Fitting a nanobody to an antibiotic biosynthesis monooxygenase family protein

This site poses a problem of mixed chemistry. Its helices and strands expose prolines and aliphatic side chains alongside histidines, an aspartate and an arginine, so a binder must cover nonpolar surface without stranding polar groups. The target is an antibiotic biosynthesis monooxygenase family protein from Sphingomonadaceae, possibly a single domain of it. All structures and effects on binding here are a model's informed guesses, computed rather than measured.

Target sequence: MIQELNIVHVDPKGLTEFENAFAKARELLLHCPGCLGAGLLRSIEVAGKYLVRVDWAELSDHVDRYPASAIAPQVRALLAPHIKAIDPGHFQQVAP

Starting nanobody: QVQLVESGGGLVQAGGSLRLSCVVSGSISSSSVMGWYRQAPGKQRELVAAITSRGITNYVDSVKGRFTISKDNAKKTVYLQMNSLKPEDTADYFCNLYDPYYIFEEVWGQGTQVTVSS

Co-folded model of the target and the binder:
């Protein structure tokens, strides 16, 4: 299992809209082959800073299968308008 | 600045073939995904085919077995070979490039018209 963990910065004027858009994007992502879950964390310290988590069975599910899928453009259309900056990453759990 | 220029559209009879080309000017990230989308009059733009940086392809069901997406990295060009064309394939075809790690960095071409006559 691989976790996609993206720090994203969203325009503070549109936070509720972004959170609603993520809820819709999550429903789409849960239908992707290899997607095991998704969640959204809001920063306590910084308005508009979020951690986007997507759980994948394998790295290739996110970097090869998902980008070619018909779902990817739909998720982009929901989320990309809100995002000003992103620090992307993939992580593997090595300790509980 | 990254720009996409499509070519190869035109008028063709049903059953015929066309090859669309999309030339990329500017820098392309090593993780970029390229695709072809189409939009018929009064309809929403839909994905037709996509190819990842590693060469993984996907197609909408209605074109599987008829269309082939490919790329030439040296020429910075993505192709859509369209065989056994049907009147239902009539649309504006758009090239798309995006980085799956930086999803707001998406680029579209101006489009090329494909018309399939019966």
């Amino acid at each position: 299992m691989i976790q996609e963990l993206n720090i994203v910065h969203v325009d503070p004027k549109g936070l509720t809209e972004f959170e609603n858009a993520f809820a819709k994007a999550r429903e789409l992502l849960l239908h992707c082959p290899g997607c095991l879950g998704a969640g959204l964390l809001r920063s306590i310290e910084v308005a508009g800073k979020y951690l986007v988590r997507v759980d994948w069975a394998e790295l290739s599910d996110h970097v090869d299968r998902y980008p070619a899928s018909a779902i990817a453009p739909q998720v982009r259309a929901l989320l990309a308008p809100h995002i000003k900056a992103i620090d992307p990453g993939h992580f593997q759990q090595v300790a509980p | 600045q990254v720009q996409l220029v499509e070519s190869g559209g035109g008028l063709v009879q049903a059953g015929g073939s066309l090859r669309l080309s999309c030339v990329v000017s500017g820098s392309i990230s090593s993780s970029s995904v390229m695709g072809w989308y189409r939009q018929a009059p009064g309809k929403q733009r839909e994905l037709v085919a996509a190819i990842t940086s590693r060469g993984i392809t996907n197609y909408v069901d209605s074109v599987k077995g008829r269309f082939t997406i490919s790329k030439d990295n040296a020429k910075k060009t993505v192709y859509l070979q369209m065989n056994s064309l049907k009147p239902e394939d009539t649309a504006d075809y758009f090239c798309n490039l995006y980085d799956p790690y930086y999803i707001f960095e998406e680029v579209w071409g101006q489009g090329t018209q494909v018309t399939v006559s019966s």

Numbering is sequential along each chain, without antibody conventions. Residues numbered 62 to 90 below are the target's, and all others are the nanobody's. Each variant is built on and compared with the working design, the best so far.

1. Q: Ile56 in CDR2 touches Asp64. In CDR3, Tyr98 contacts Arg76 and Pro67, hydrogen-bonding to the proline's backbone, and Ile103 meets Arg76 and Ala80. What do Ile56Thr, Tyr98Trp and Ile103Leu do? A: They are predicted to stabilize the complex and enter the working design. Thr56 and Thr52 hydrogen-bond to Asp64, while Arg54 loses its salt bridge there. Trp98 gives up the backbone bond but adds Ala72, and Leu103 shifts to Ile86. Broader packing may help, though no substitution is isolated.

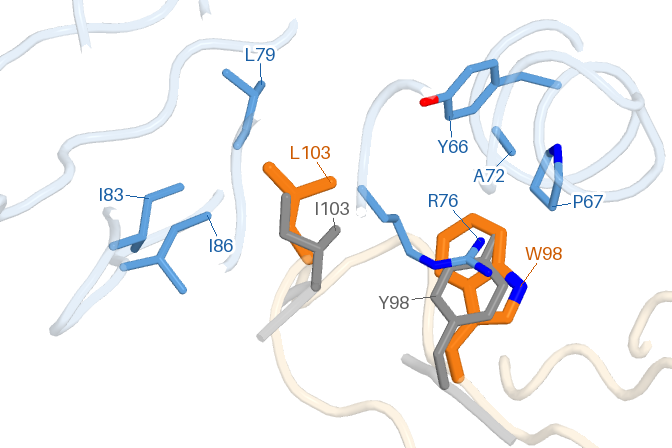
Tyr98Trp and Ile103Leu near Pro67, Ala72, Arg76 and Ile86, with old side chains gray, new ones orange and target residues blue. Only one of the repeated predictions is pictured each time, with dashes for its possible hydrogen bonds; the text goes by what most predictions agree on, which may be fewer bonds.

2. Q: In CDR3, Tyr101 rests on Val63 and His90, Tyr102 on Pro88, and Glu106 forms a salt bridge with Arg76. What follows from Tyr101Arg, Tyr102Phe and Glu106Leu? A: Strong destabilization is predicted, and no reliable pose emerges. Leucine cannot form the salt bridge, and arginine may suit the largely nonpolar patch poorly.

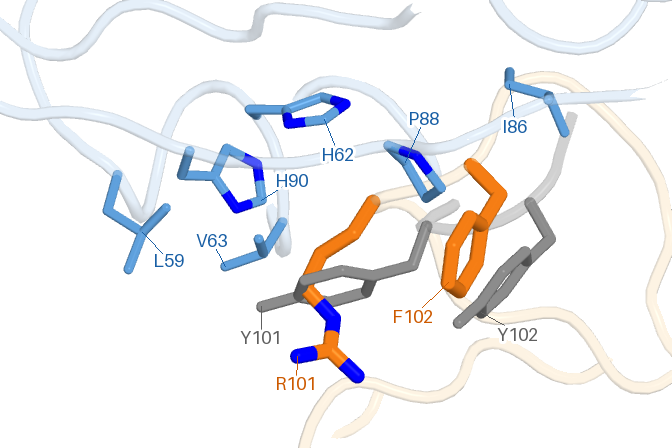
Tyr101Arg and Tyr102Phe near Val63, Pro88 and His90.

3. Q: Thr56 bonds to Asp64, Trp98 covers Pro67, Ala72 and Arg76, Leu103 touches Ile86, and Phe104 meets Ala80, Ile83 and Ile86. How do Thr56Ile, Trp98Phe, Leu103Pro and Phe104Gly fare? A: They are predicted to destabilize the complex, leaving its arrangement uncertain. Smaller side chains offer less packing, and adjacent proline and glycine could reshape CDR3.

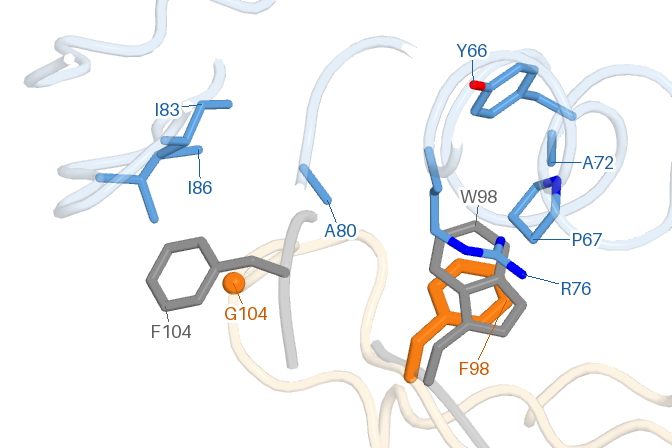
Trp98Phe and Phe104Gly near Pro67, Arg76, Ile83 and Ile86.

4. Q: In CDR2, Thr52 and Thr56 hydrogen-bond to Asp64, which Arg54 also touches. What happens with Thr52Arg, Arg54His and Thr56Lys? A: The complex is predicted to be greatly destabilized, with no dependable placement. Positive charge can complement aspartate, but these long side chains may not fit where threonines sit.

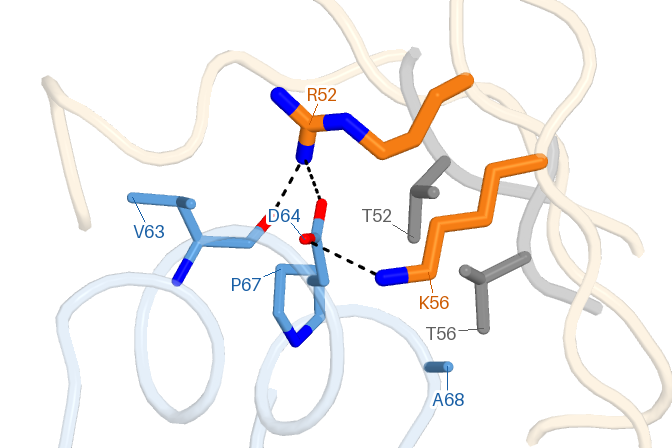
Thr52Arg and Thr56Lys near Asp64 and Ala68.

5. Q: Besides its hydrogen bond, Thr52 packs against Asp64, Pro67 and Ala68. What does Thr52Gln do alone? A: It is predicted to destabilize the complex sharply, and the pose becomes unreliable. Glutamine can also hydrogen-bond, so limited room is a plausible cause, as with arginine here.

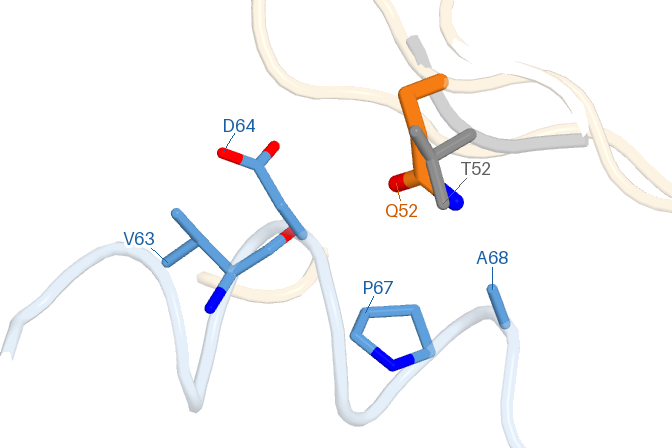
Thr52Gln near Asp64, Pro67 and Ala68.

6. Q: Thr56 bonds to Asp64, while CDR3's Pro100 touches Val63 and Pro67, and Tyr101 touches Val63 and His90. What about Thr56Gln, Pro100Ile and Tyr101Ala? A: Severe destabilization is predicted, without a trustworthy pose. Alanine removes most of the packing surface at 101, although the other substitutions may share responsibility.

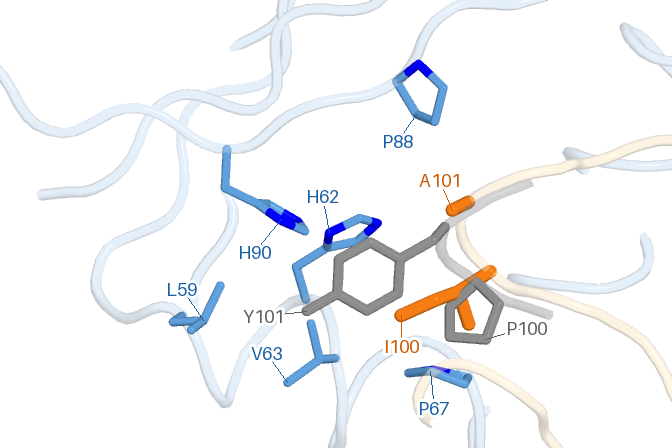
Pro100Ile and Tyr101Ala near Val63, Pro67 and His90.

7. Q: Pro100 sits against the target's helical Val63 and Pro67. What is the effect of Pro100Tyr? A: It is predicted to stabilize the complex greatly and joins the working design. Tyr100 keeps both contacts, reaches His62 and hydrogen-bonds to the Val63 backbone. The broad ring probably covers the helix more fully, outweighing lost framework contacts from Tyr37 and Leu47.

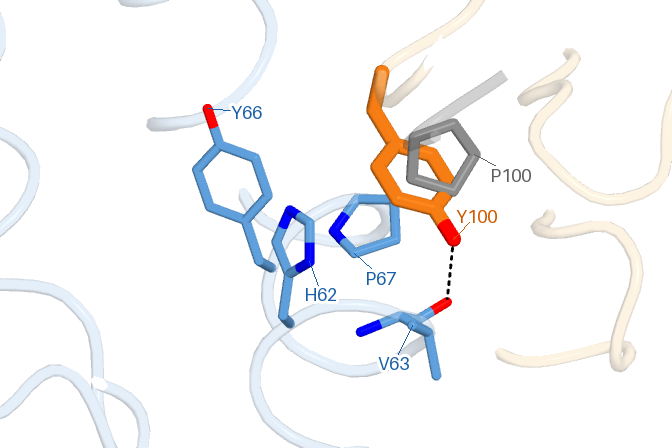
Pro100Tyr near His62, Val63 and Pro67.

8. Q: Ser29 in CDR1 has no steady partner, and Asn58 in CDR2 hydrogen-bonds to the Ala68 backbone. Tyr101 now touches His62, Pro88 and His90 and bonds to the Gly89 backbone, while Phe104's backbone bonds to Arg76. How do Ser29Thr, Asn58Asp, Tyr101Leu and Phe104Thr compare? A: The set is predicted to stabilize the complex and is carried forward. Asp58 only packs on Ala68, Leu101 retains just Pro88, and Thr104 preserves the backbone bond. Elsewhere, Leu47 gains Ala70 and Ala50 gains Ala68. These mixed changes do not clearly explain the gain.

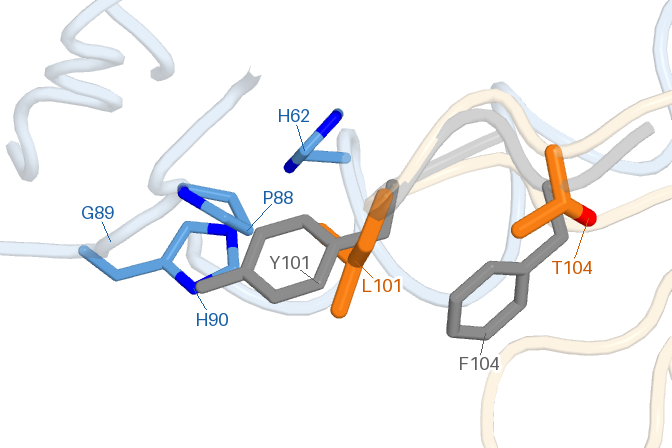
Tyr101Leu and Phe104Thr, with His62, Pro88 and His90.

9. Q: Met34 in CDR1 makes no lasting target contact. What does Met34Ile do? A: Predicted stability is essentially unchanged, and the working design keeps methionine. Isoleucine makes no lasting contact either, which probably explains the indifference.

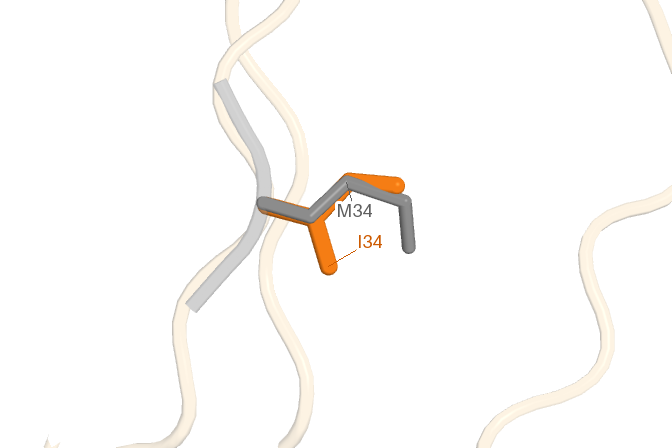
Met34Ile, with no target residue close enough to draw.

10. Q: Leu101 lies against Pro88 on a target strand. What results from Leu101Asp? A: The substitution is predicted to destabilize the complex strongly. Asp101 still touches Pro88, but Tyr102 loses that contact and Tyr100 loses its hydrogen bond. A carboxylate against a nonpolar ring probably sheds water without compensation.

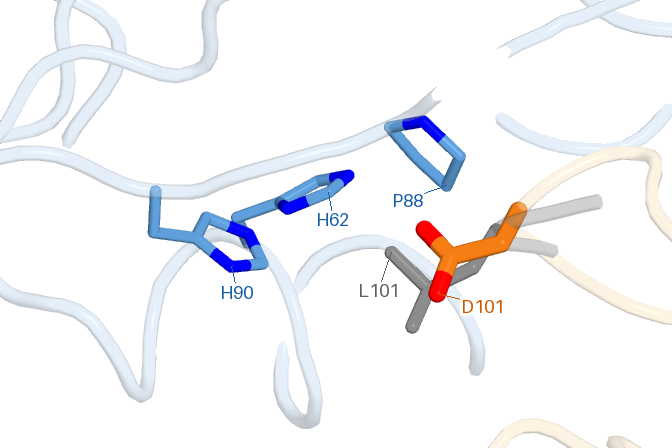
Leu101Asp near His62, Pro88 and His90.

11. Q: Thr56 touches Asp64, Asp58 touches Ala68, Tyr100 spans His62, Val63 and Pro67, and Leu101 meets Pro88. What comes of Thr56Arg, Asp58Thr, Tyr100Ile and Leu101Gly? A: A large destabilization is predicted, with no convincing pose. Losing both the ring at 100 and the side chain at 101 is a likely contributor.

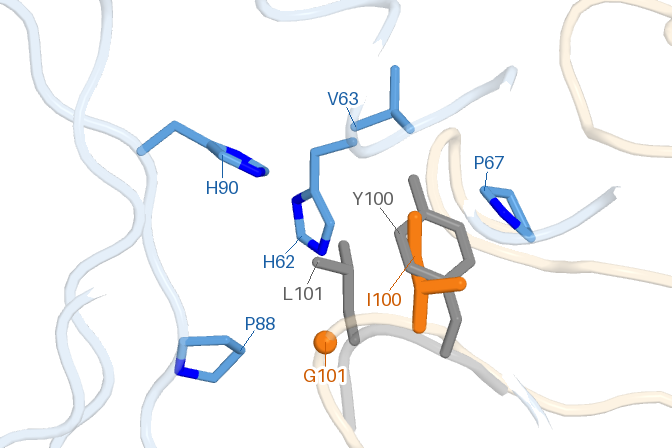
Tyr100Ile and Leu101Gly near His62, Val63 and Pro88.

12. Q: Thr29 has no steady partner, Asp58 rests on Ala68, and Tyr100 covers His62, Val63 and Pro67. What do the reversions Thr29Ser, Asp58Asn and Tyr100Pro bring? A: They are predicted to destabilize the complex heavily. Asn58 recovers its backbone hydrogen bond, but Pro100 touches only Pro67. Reduced helix coverage probably dominates, consistent with variant 7.

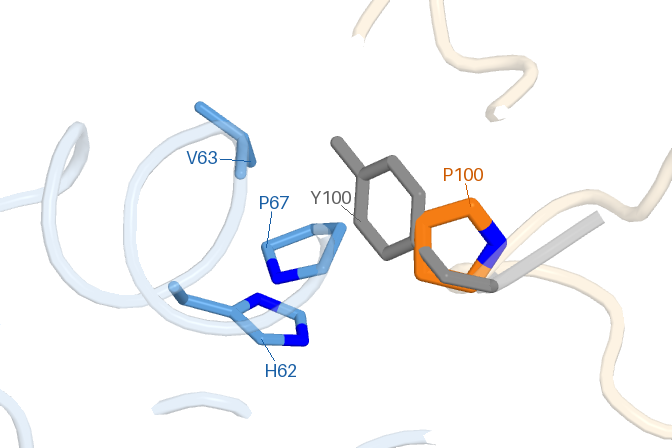
Tyr100Pro near His62, Val63 and Pro67.

13. Q: Tyr100 both packs on that helix and hydrogen-bonds to the Val63 backbone. How does Tyr100Lys fare? A: The prediction is a much destabilized complex. Lys100 retains the hydrogen bond and touches Val63 and Pro67, but misses His62. The bond apparently cannot make up for exchanging a flat ring for a flexible, charged chain.

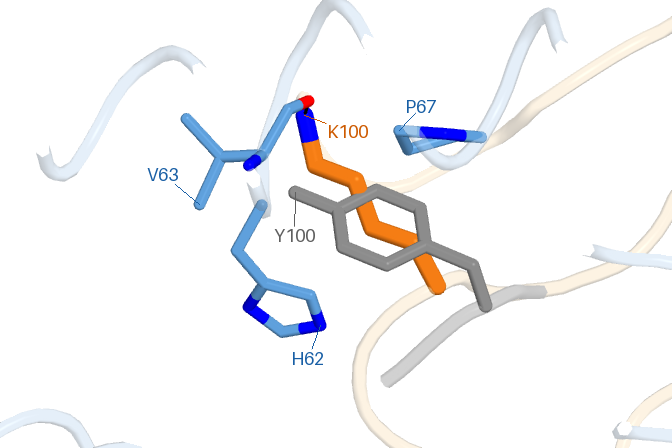
Tyr100Lys near His62, Val63 and Pro67.

14. Q: Arg54 touches Asp64, Tyr100 packs on the helix and bonds to Val63, and Leu101 meets Pro88. What do Arg54Gly, Tyr100Phe and Leu101Met do? A: This variant is predicted to stabilize the complex and becomes the working design. Gly54 has no steady contact, Phe100 keeps the packing without the hydrogen bond, Met101 adds His90, and Tyr102 gains Ile86. The hydroxyl at 100 seems dispensable, though the credit cannot be divided.

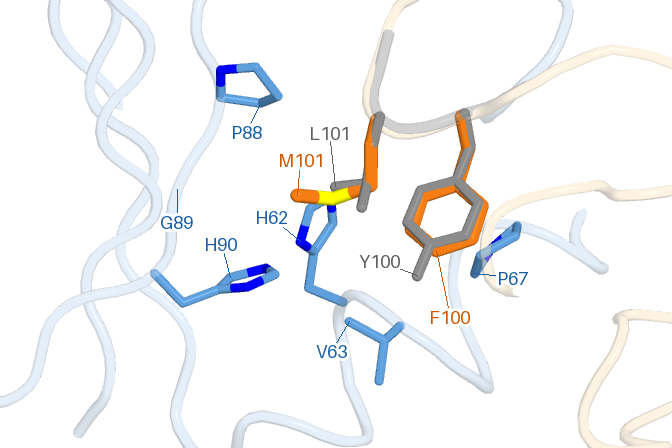
Tyr100Phe and Leu101Met near His62, Val63, Pro88 and His90.

15. Q: Trp98 now covers Ala72, Pro73 and Arg76, Tyr102 touches Ile86 and Pro88, and Leu103 touches Ile86. What follows from Trp98Phe, Tyr102Trp and Leu103Phe? A: They are predicted to destabilize the complex. Phe103 reaches Arg76, Leu79, Ala80 and Ile83, but Phe98 loses Pro73, and both 102 and 103 leave Ile86. The new packing may not repay those losses.

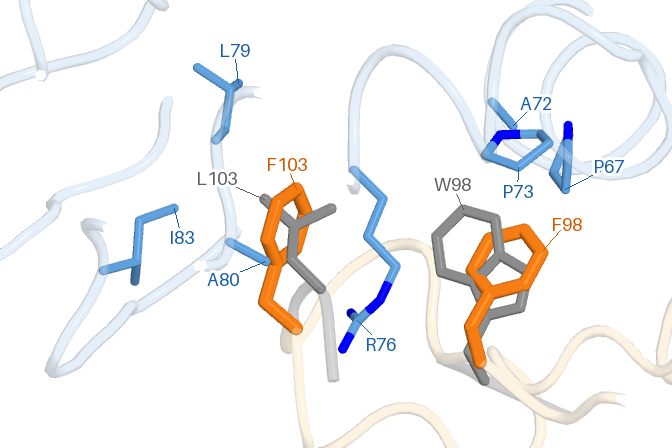
Leu103Phe and Trp98Phe near Ala72, Arg76, Leu79 and Ile83.

16. Q: Trp98 lies on Ala72, Pro73 and Arg76, Phe100 on His62, Val63 and Pro67, and Leu103 on Ile86. What happens when Trp98Tyr, Phe100Pro and Leu103Ile restore the starting residues? A: The complex is predicted to be severely destabilized. Tyr98 hydrogen-bonds to Arg76 and the Pro67 backbone, but Pro100 keeps only Pro67, and Ile103 trades Ile86 for Arg76. Added hydrogen bonds again appear unable to replace lost packing.

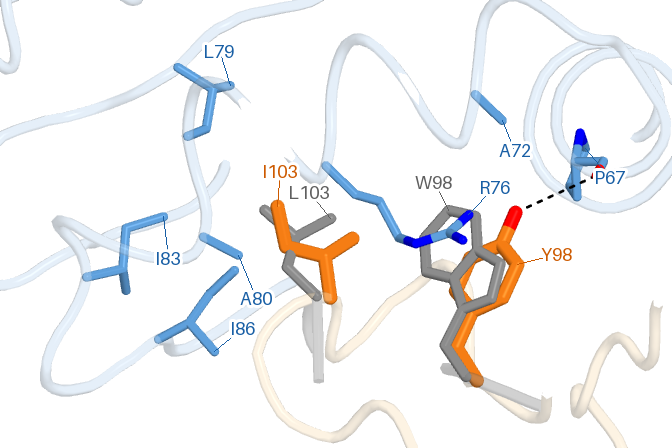
Trp98Tyr and Leu103Ile near Pro67, Arg76 and Ile86.

17. Q: Thr56 packs against Asp64. What does Thr56Pro do? A: It is predicted to destabilize the complex. Pro56 keeps that contact, so the contacts offer no explanation. Proline may strain the CDR2 backbone.

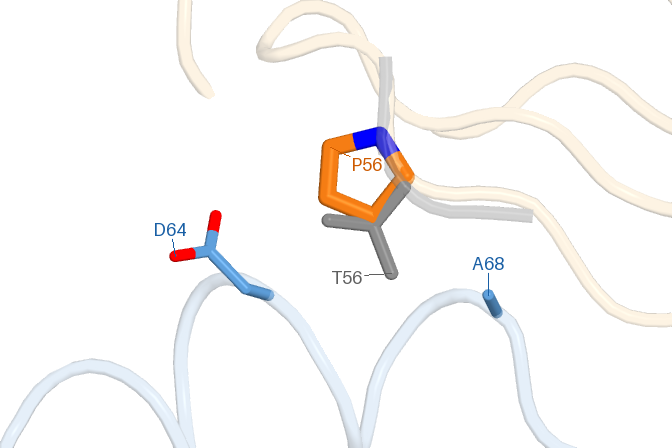
Thr56Pro near Asp64 and Ala68.

18. Q: Val33 in CDR1 touches Pro67, while Ala50 and Asp58 in CDR2 touch Ala68. How do Val33Thr, Ala50Pro and Asp58Asn compare? A: Destabilization is predicted. Thr33 and Pro50 keep their partners, Asn58 bonds to the Ala68 backbone, and Thr52 and Thr56 bond to Asp64. However, Leu47 leaves Ala70, Trp98 trades Pro73 for Pro67, and Leu103 leaves Ile86, suggesting a poorer nonpolar fit.

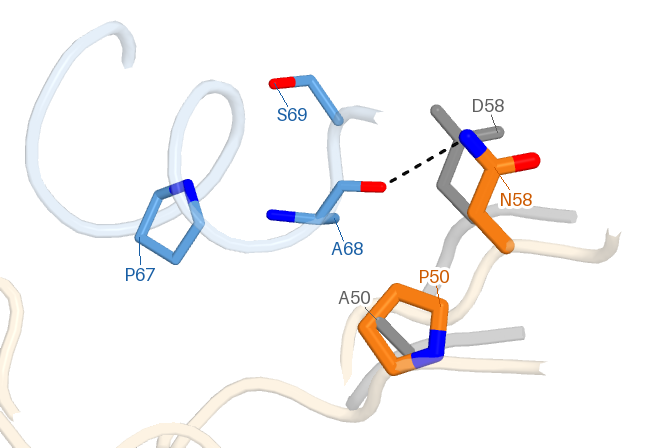
Asp58Asn and Ala50Pro near Pro67, Ala68 and Ser69.

19. Q: Thr57 in CDR2 only grazes Ala68, Asp58 packs against it, and Tyr102 covers Ile86 and Pro88. What about Thr57Lys, Asp58Glu and Tyr102Arg? A: They are predicted to destabilize the complex greatly. Lys57 has no steady partner, Glu58 keeps Ala68, and Arg102 retains only Pro88. A charge beside this nonpolar strand may be costly, though it is not tested alone.

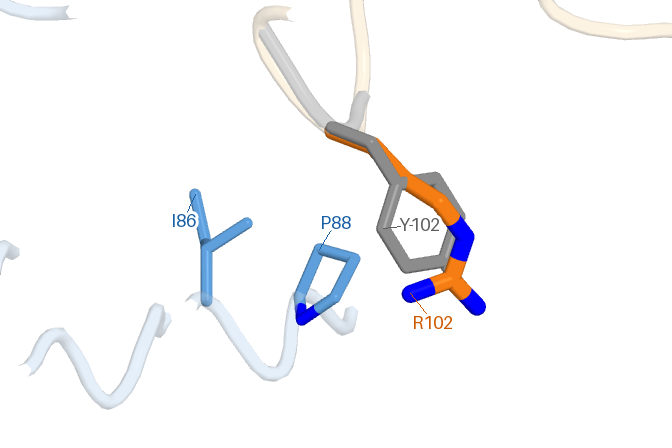
Tyr102Arg near Ile86 and Pro88.

The best design overall is variant 14, which also carries the substitutions retained from variants 1, 7 and 8. Its interface is confidently modelled and predicted to be far more stable than the starting one.

Final nanobody: QVQLVESGGGLVQAGGSLRLSCVVSGSITSSSVMGWYRQAPGKQRELVAAITSGGTTDYVDSVKGRFTISKDNAKKTVYLQMNSLKPEDTADYFCNLWDFMYLTEEVWGQGTQVTVSS

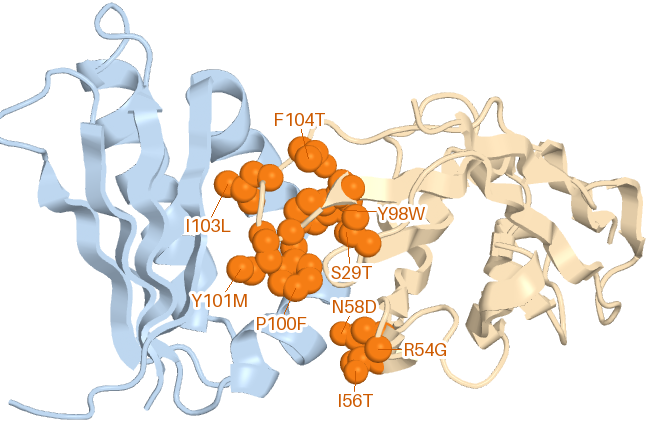
The final complex, with the target pale blue, the nanobody pale orange and side chains that differ from the start shown as orange spheres.

For this target, the predictions favor broad, mostly nonpolar packing by CDR3. The clearest preference is an aromatic ring at 100, covering His62, Val63 and Pro67. Next to it, they favor an uncharged, sizeable residue such as methionine or leucine at 101, against Pro88. With less direct evidence, they support Trp98 over Ala72, Pro73 and Arg76, Tyr102 and Leu103 against Ile86, and Glu106 paired with Arg76. CDR2 fares best with compact residues, notably threonines at 52 and 56, beside Asp64, Pro67 and Ala68. The predictions argue against long side chains at 52, proline at 56 or 100, charge at 100 or 101, and giving up packing to gain hydrogen bonds.